Side-chain edits in an antibody Fv directed at a Eubacteriales serine kinase

A site that mixes exposed hydrophobic side chains with charged ones poses a chemical problem: a binder must cover the former without stranding the latter away from water or a polar partner. The target here, a serine kinase from Eubacteriales (possibly a single domain of it), presents such a site on its helices and adjoining loops. All structures and binding outcomes are computed, and none has been measured.

Target sequence: MVEKTVLLGKISDVKEFVKTVSEYGCDVDLISGKYIVDAKSIMGIFSLDLSKPILMRADCAEGDPLLADIDKFIFTAD

Starting Fv: VH: QVQLQQSGTELVMPGASVKMSCKASGYTSTKIFFHWVKQRPGQGLEWIGSIFLANGLTSHNEKFKGKATLTVDESSSTAYMQLSSLTSEDSAVYFCSRSEDEDFAMDYWGQGTSVTVSS VL: DIVLTQSPAILSVSPGERVSFSCRASQNVGRHLHWYQQRTNESPRLIIKYTSTLESGIPSRFSGSGSGTDFTLSINSVESEDIADYYCQQGLSDPETFGGGTKLELK

Here is the predicted structure of the unmutated complex.
């Protein structure tokens, strides 16, 4: 189980994120407060507050190629 | 029965800006995307950008970034597009449309707003 | 960008004939391909979504098929009201794109 924080600030970010995640078999969730949504569901994601970074949980290994493919969405405090 | 009503024809000077509107009526969900599509006379359809009504999140065709600014007023279910620094290349009919699902199919269209940039 | 290539540019047929419109995507879009009809001086109108789902109010003579990169819109018996430009579209990947269109005309 890998946790990351993602920032999806544009419609295109959400589309690309979902398309990328959907190419992998592992389960991926986005968590905002008490809400958990499937990261493969565009309309589910748009129900979240996307103005802020969002917690992602992926049921995959830490070296999984998925994590490299979504790296541009990963939010890291500097 | 959803309807999209667009604002009226614009005749404008080069270098000016124009702001047009698209009001959705009949269905009140805020989980809709508005899309703006350009069509020059005798030409095909070109996507400008999209905006989600509920939160104002946008995407733009890179070609129109800086040209077109998209906004919404959630309470009135109205989308707006402002075109800036107008040139003759901006003379066209501008359609709004909507989609409401993961297919991004544009199931309702406005009547179009004609913009003519005088020389 | 996903480029949608429609062919031919013009279809000329007699009333009652079967006609097919081709749309080829530069990348796999699965079944996320939609068709629009635009009559002269009118707004586009969605006729088929998700490759083959006929929109409410569209005559059953219209149908759609395909997947991946190759898609077809068909009218099994063309009527004069079908004279229009036809466009395919994808919104799966930004920028959203339309095909260049195919003009249907009657002989």
């Amino acid at each position: 189980m890998v946790e990351k924080t993602v920032l999806l600030g544009k419609i295109s970010d959400v589309k690309e994120f979902v398309k990328t995640v959907s190419e992998y078999g592992c389960d991926v969730d986005l968590i905002s407060g008490k809400y958990i949504v499937d990261a493969k569901s565009i309309m589910g994601i748009f129900s979240l507050d996307l103005s802020k970074p969002i917690l992602m949980r992926a049921d995959c290994a830490e070296g999984d190629p998925l994590l490299a493919d979504i790296d541009k969405f990963i939010f890291t405090a500097d | 029965q959803v309807q999209l009503q667009q604002s009226g024809t614009e005749l404008v000077m080069p270098g000016a800006s124009v702001k047009m509107s698209c009001k959705a009526s009949g269905y009140t969900s805020t989980k809709i995307f508005f899309h703006w599509v350009k069509q020059r006379p005798g030409q095909g359809l070109e996507w400008i950008g999209s905006i989600f009504l509920a939160n104002g999140l946008t995407s733009h065709n890179e070609k129109f970034k800086g040209k077109a600014t998209l906004t919404v007023d959630e309470s009135s279910s109205t989308a707006y597009m402002q075109l800036s620094s107008l040139t003759s290349e901006d003379s066209a009919v501008y359609f709004c449309s909507r989609s409401e699902d993961e297919d991004f199919a544009m199931d309702y269209w406005g009547q179009g707003t004609s913009v003519t940039v005088s020389s | 960008d996903i480029v949608l290539t429609q062919s031919p540019a013009i279809l000329s047929v007699s009333p009652g004939e079967r006609v097919s419109f081709s749309c080829r995507a530069s990348q796999n879009v699965g079944r996320h391909l939609h068709w629009y009809q635009q009559r002269t001086n009118e707004s586009p109108r969605l006729i088929i979504k998700y490759t083959s789902t006929l929109e409410s109010g569209i005559p059953s003579r219209f149908s759609g098929s395909g997947s991946g990169t190759d898609f077809t819109l068909s009218i099994n018996s063309v009527e004069s009201e079908d004279i229009a430009d036809y466009y395919c579209q994808q919104g799966l990947s930004d920028p959203e794109t339309f095909g260049g269109g195919t003009k249907l005309e009657l002989k």

Numbering is sequential along each chain. Binder residues carry VH or VL, and residues without a prefix belong to the target. In the starting model, VH Phe33, VH Phe52 and VH Leu57 together cover Ile11, Met43 and Phe46, while VL Asp94 and VL Glu96 pair with Lys15. Each variant is made from and compared with the reference, the best design so far.

Predicted affinity following VH Phe33Arg decreases sharply relative to the starting Fv. The original ring, in CDR-H1, rests against Ile11, Met43 and Phe46. The variant cannot be placed reliably, but a likely cost is burying a charge among three nonpolar side chains.

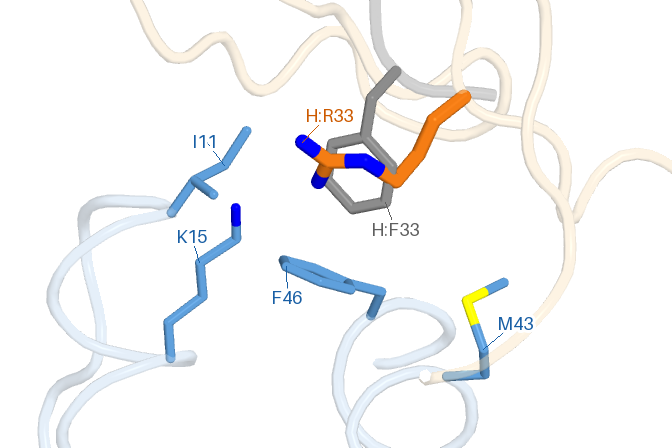
VH Phe33Arg, with the old side chain in gray, the new one in orange, and target Ile11, Lys15, Met43 and Phe46 in blue. Throughout, dashed lines are the polar contacts of just the one model drawn; the text follows the consensus of the predictions, so the two can differ.

VH Thr58Leu/Glu102Trp with VL Glu96Trp is predicted to render the binder less potent. VL Trp96 contacts Ile11 and Lys15 but gives up the salt bridge to Lys15. VH Trp102 trades a hydrogen bond to the Ile42 backbone for one from its own backbone to Lys15, and VH Leu58 keeps the main-chain bond to Ile11. The added bulk may not repay the lost charge pair.

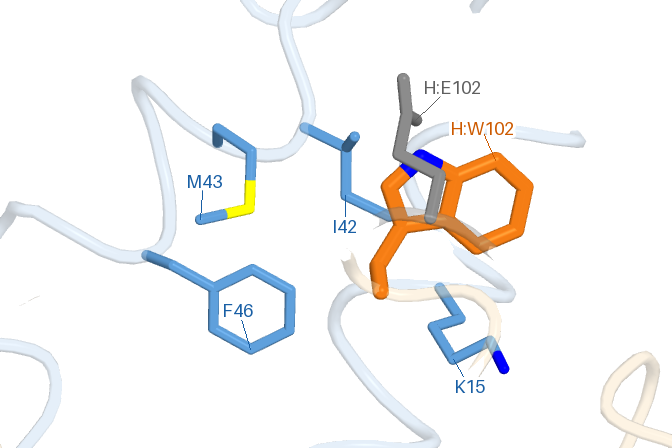
VH Glu102Trp near target Lys15, Ile42, Met43 and Phe46, with the old binder laid onto the new pose.

The variant combining VH Glu102Gln and VL Leu92Phe is expected to bind less tightly than the reference. VH Gln102 retains the hydrogen bond to Ile42 but leaves Met43. VL Phe92 reaches Lys19, while VL Asp94 loses its packing against Lys15. Either edit could be responsible.

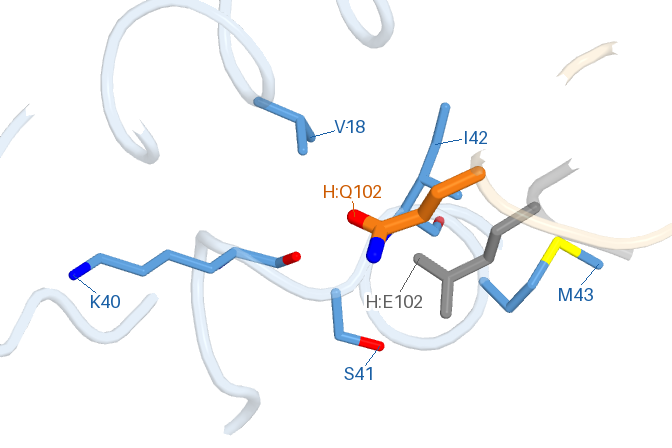
VH Glu102Gln with target Ser41, Ile42 and Met43.

Consider VL Ser93Leu, which greatly improves predicted binding. The serine in CDR-L3 has no lasting contact, whereas the leucine lies against Glu16 and Lys19, probably along their aliphatic portions. VL Leu92 also settles on Lys19, and a hydrogen bond to the Ser12 backbone passes from VH Ser59 to VL Asp94. The gain belongs to this single edit, which is carried forward in the new reference.

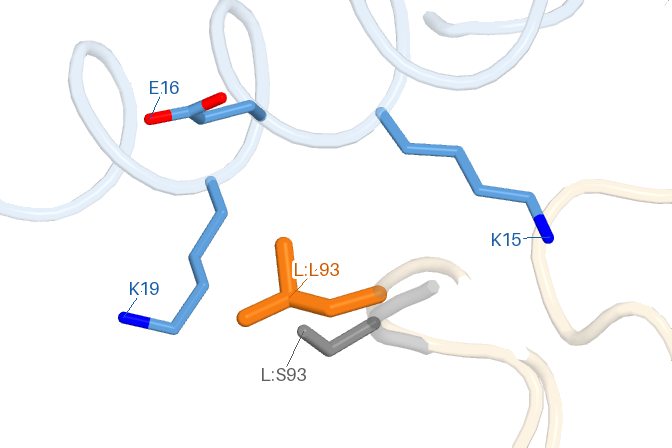
VL Ser93Leu with target Lys15, Glu16 and Lys19.

Computed affinity following VH Leu57Ile/Thr58Asp increases. VH Ile57 keeps the leucine's contacts with Gly9, Lys10, Ile11 and Phe46 and adds Leu50. VH Asp58 preserves the main-chain bond to Ile11 and forms a salt bridge with Lys10, which no longer sits near the like charge of VH Lys65. Both packing and charge pairing plausibly contribute, and both CDR-H2 edits join the reference.

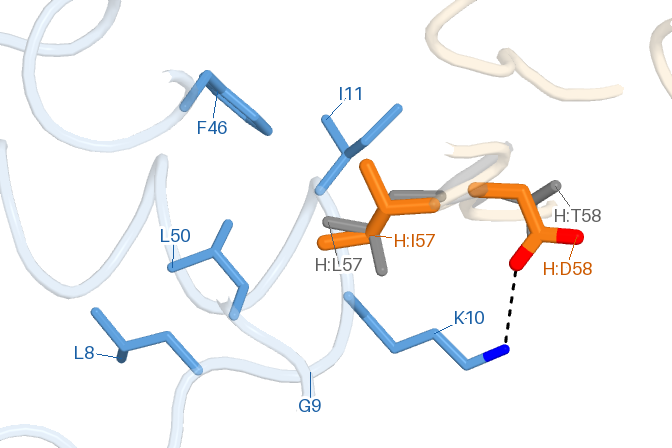
VH Leu57Ile/Thr58Asp with target Gly9, Lys10, Ile11, Phe46 and Leu50.

VH Ile57Tyr with VL Leu92Tyr/Glu96Asp is predicted to make the binder far less potent. VH Tyr57 still reaches Leu50 but loses Lys10 and Ile11, and the neighboring VH Asp58 salt bridge disappears. VL Tyr92 remains on Lys19 and VL Asp96 still pairs with Lys15. The contacts therefore suggest a poor fit for the large ring at VH 57, though that edit is not isolated.

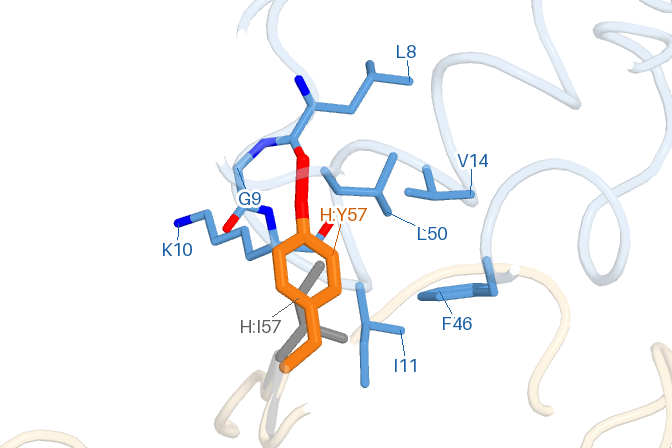
VH Ile57Tyr with target Gly9, Lys10, Ile11, Phe46 and Leu50.

The variant carrying VH Ile57Leu and VL Leu93Glu is expected to bind less tightly than the reference. The return to leucine forfeits Leu50, and VH Asp58 parts from Lys10. VL Glu93 makes a salt bridge with Lys19, but VL 92 and VL 93 no longer pack against that helix. The new ion pair apparently cannot offset these losses.

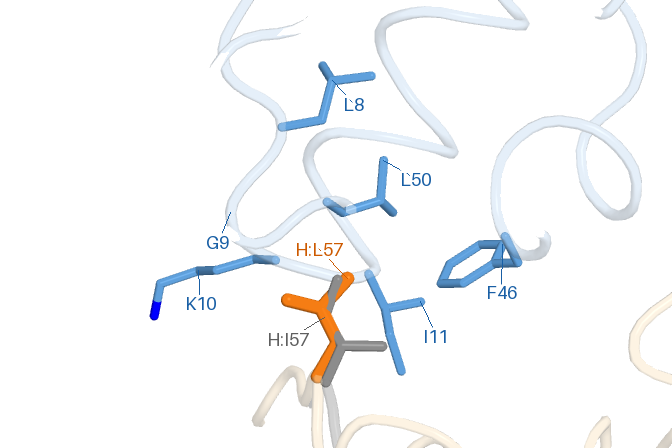
VH Ile57Leu with target Gly9, Lys10, Ile11, Phe46 and Leu50.

Consider VH Ile57Ala/Phe104Tyr with VL Gly91Asn, which greatly worsens modelled binding. In the reference, VH Ile57 spans Ile11 and Leu50, VH Phe104 lies against Lys15 and Ile42, and the VL Gly91 backbone hydrogen-bonds to Lys15. The variant has no dependable bound model, so a gap left by alanine and crowding near Lys15 remain conjectures.

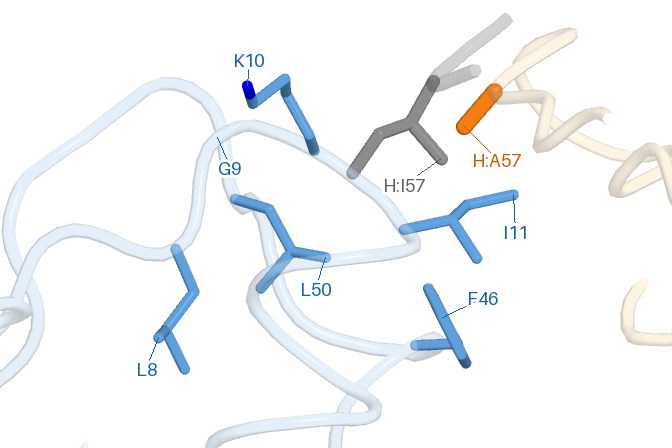
VH Ile57Ala with target Gly9, Lys10, Ile11, Phe46 and Leu50.

Predicted affinity following VH Lys31His/Ile57Val is roughly maintained, and the reference stands. VH His31, like the lysine, only grazes Met43 and Ser47. VH Val57 gives up Gly9 and Phe46 but holds Lys10, Ile11 and Leu50, suggesting that a smaller beta-branched side chain preserves the more useful contacts.

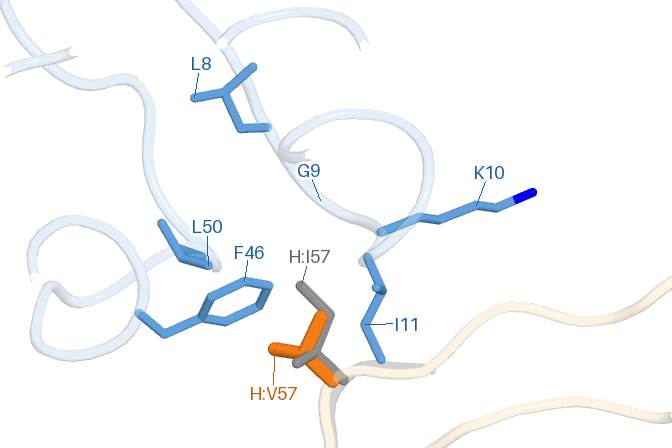
VH Ile57Val with target Gly9, Lys10, Ile11, Phe46 and Leu50.

VH Asp58Val with VL Leu92Arg is computed to render the binder much less potent. VH Val58 keeps the main-chain bond to Ile11 but cannot pair with Lys10. VL Arg92 leaves Lys19 and merely brushes Lys15 and Val18. Both edits make the binder more positive, which probably suits this lysine-rich surface poorly.

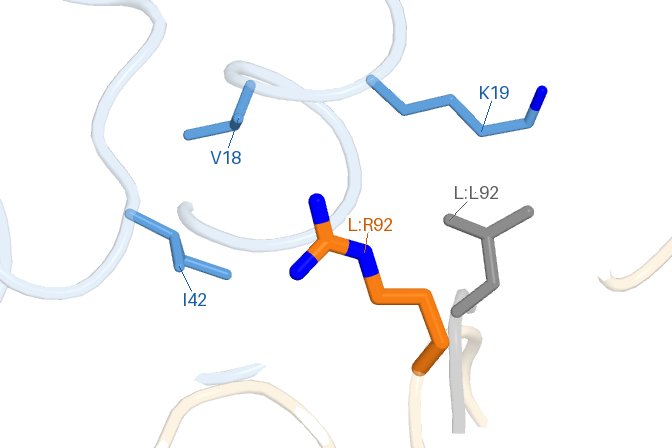
VL Leu92Arg with target Val18, Lys19 and Ile42.

The variant combining VH Lys31Met/Asn55Thr and VL Gly91Thr is expected to bind more tightly than the reference. VH Met31 rests on Ser47, which the lysine only skims, while VH Thr55 drops a marginal contact with Phe46. VL Thr91 retains the backbone hydrogen bond to Lys15, and VH Phe104 now also meets Ile11. Closer packing may explain the gain, although no one edit can be credited. All three are carried forward.

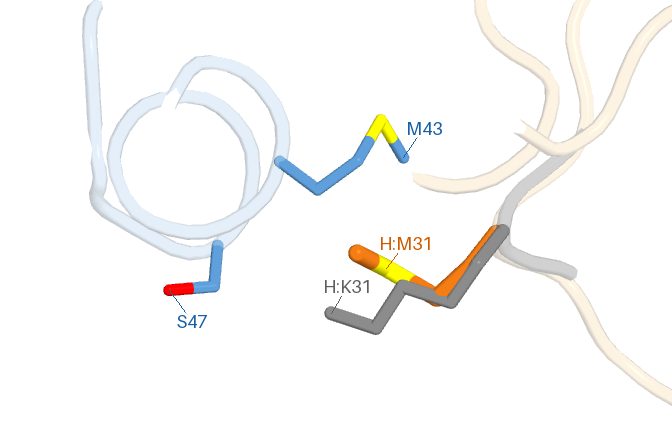
VH Lys31Met with target Met43 and Ser47.

Consider VH Ile57Leu with VL Leu92Arg, which worsens predicted binding. Leucine at VH 57 again fails to reach Leu50. VL Arg92 stays against Lys19 this time, placing like charges together. Either feature could account for the decline.

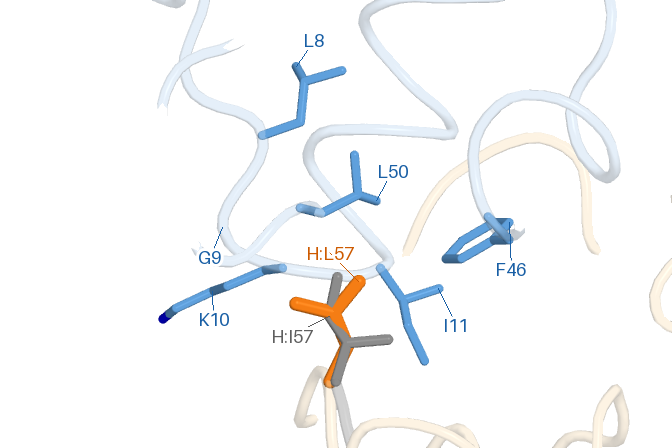
VH Ile57Leu beside target Lys10, Ile11, Phe46 and Leu50.

Computed affinity following VH Phe33Tyr with VL Thr91Val/Asp94Asn decreases steeply, and the variant's placement is too uncertain to read contacts from. Judging from the reference, VH Tyr33 would bring a hydroxyl toward Ile11, Met43 and Phe46, and VL Asn94 would remove a charge partner of Lys15. VL Val91 could in principle keep its backbone bond to that lysine.

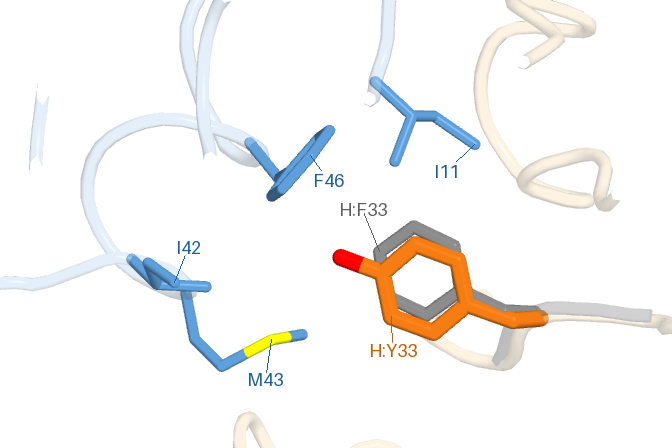
VH Phe33Tyr near target Ile11, Ile42, Met43 and Phe46, with the variant laid onto the earlier design's pose.

VH Ser50Trp/Glu102Leu is predicted to leave the binder far less potent. In the reference, the small VH Ser50 sits just within reach of Ile11, and VH Glu102 lies against Ile42. There may be no room for tryptophan at VH 50, but without a trustworthy model of the complex the cause is unresolved.

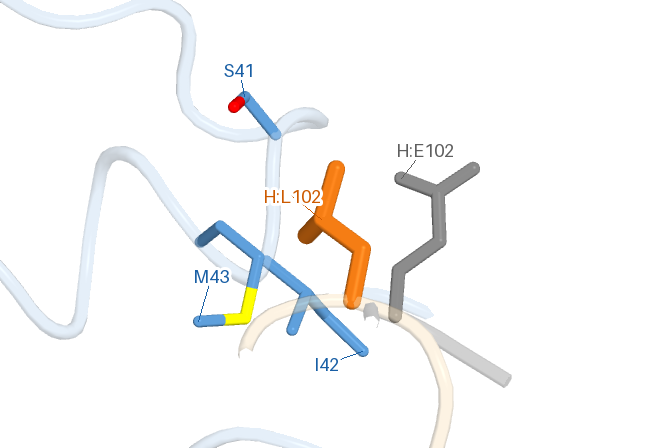
VH Glu102Leu near target Ser41, Ile42 and Met43, with the variant laid onto the earlier design's pose.

The variant carrying VH Asp58Gln/Ser59Asn and VL Asp94Asn is expected to bind less tightly than the reference. Replacing the two acids with amides removes their salt bridges to Lys10 and Lys15. VL Asn94 also loses the hydrogen bond to Ser12, and VL Leu93 slips off Glu16. VH Asn59 fits more closely against Ile11 and Ser12, but seemingly does not compensate.

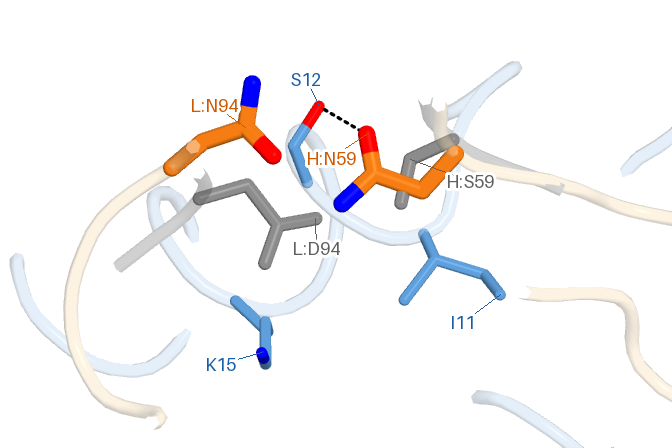
VL Asp94Asn and VH Ser59Asn with target Ile11, Ser12 and Lys15.

The best design overall carries VH Lys31Met/Asn55Thr/Leu57Ile/Thr58Asp and VL Gly91Thr/Ser93Leu. Its interface is modelled with confidence, and its predicted binding is far better than that of the starting Fv.

Final Fv: VH: QVQLQQSGTELVMPGASVKMSCKASGYTSTMIFFHWVKQRPGQGLEWIGSIFLATGIDSHNEKFKGKATLTVDESSSTAYMQLSSLTSEDSAVYFCSRSEDEDFAMDYWGQGTSVTVSS VL: DIVLTQSPAILSVSPGERVSFSCRASQNVGRHLHWYQQRTNESPRLIIKYTSTLESGIPSRFSGSGSGTDFTLSINSVESEDIADYYCQQTLLDPETFGGGTKLELK

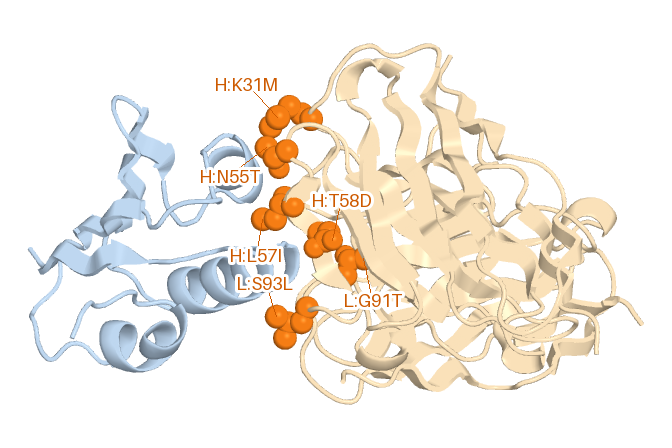
The final complex, with the target in pale blue, the binder in pale orange, and side chains that differ from the start as orange spheres.

The predictions favor a binder that covers the target's hydrophobic patch with nonpolar side chains. Phenylalanines at VH 33, VH 52 and VH 104 together meet Ile11, Ile42, Met43 and Phe46, and a beta-branched isoleucine, or perhaps valine, at VH 57 touches Lys10, Ile11 and Leu50 at once. Leucine at VL 93, against Glu16 and Lys19, is the one gain traced to a single edit, and leucine at VL 92 extends that contact. Methionine at VH 31 and threonines at VH 55 and VL 91 are favored as a set.

Around this packing, the predictions favor acids: aspartate at VH 58 for Lys10, and aspartate at VL 94 with glutamate at VL 96 for Lys15. They most clearly disfavor arginine at VH 33. On the weaker evidence of combined edits, they also disfavor neutralizing those acids, replacing VH Glu102, placing charged or aromatic residues at VL 92, putting glutamate at VL 93, crowding VH 50, and making VH 57 much larger or much smaller.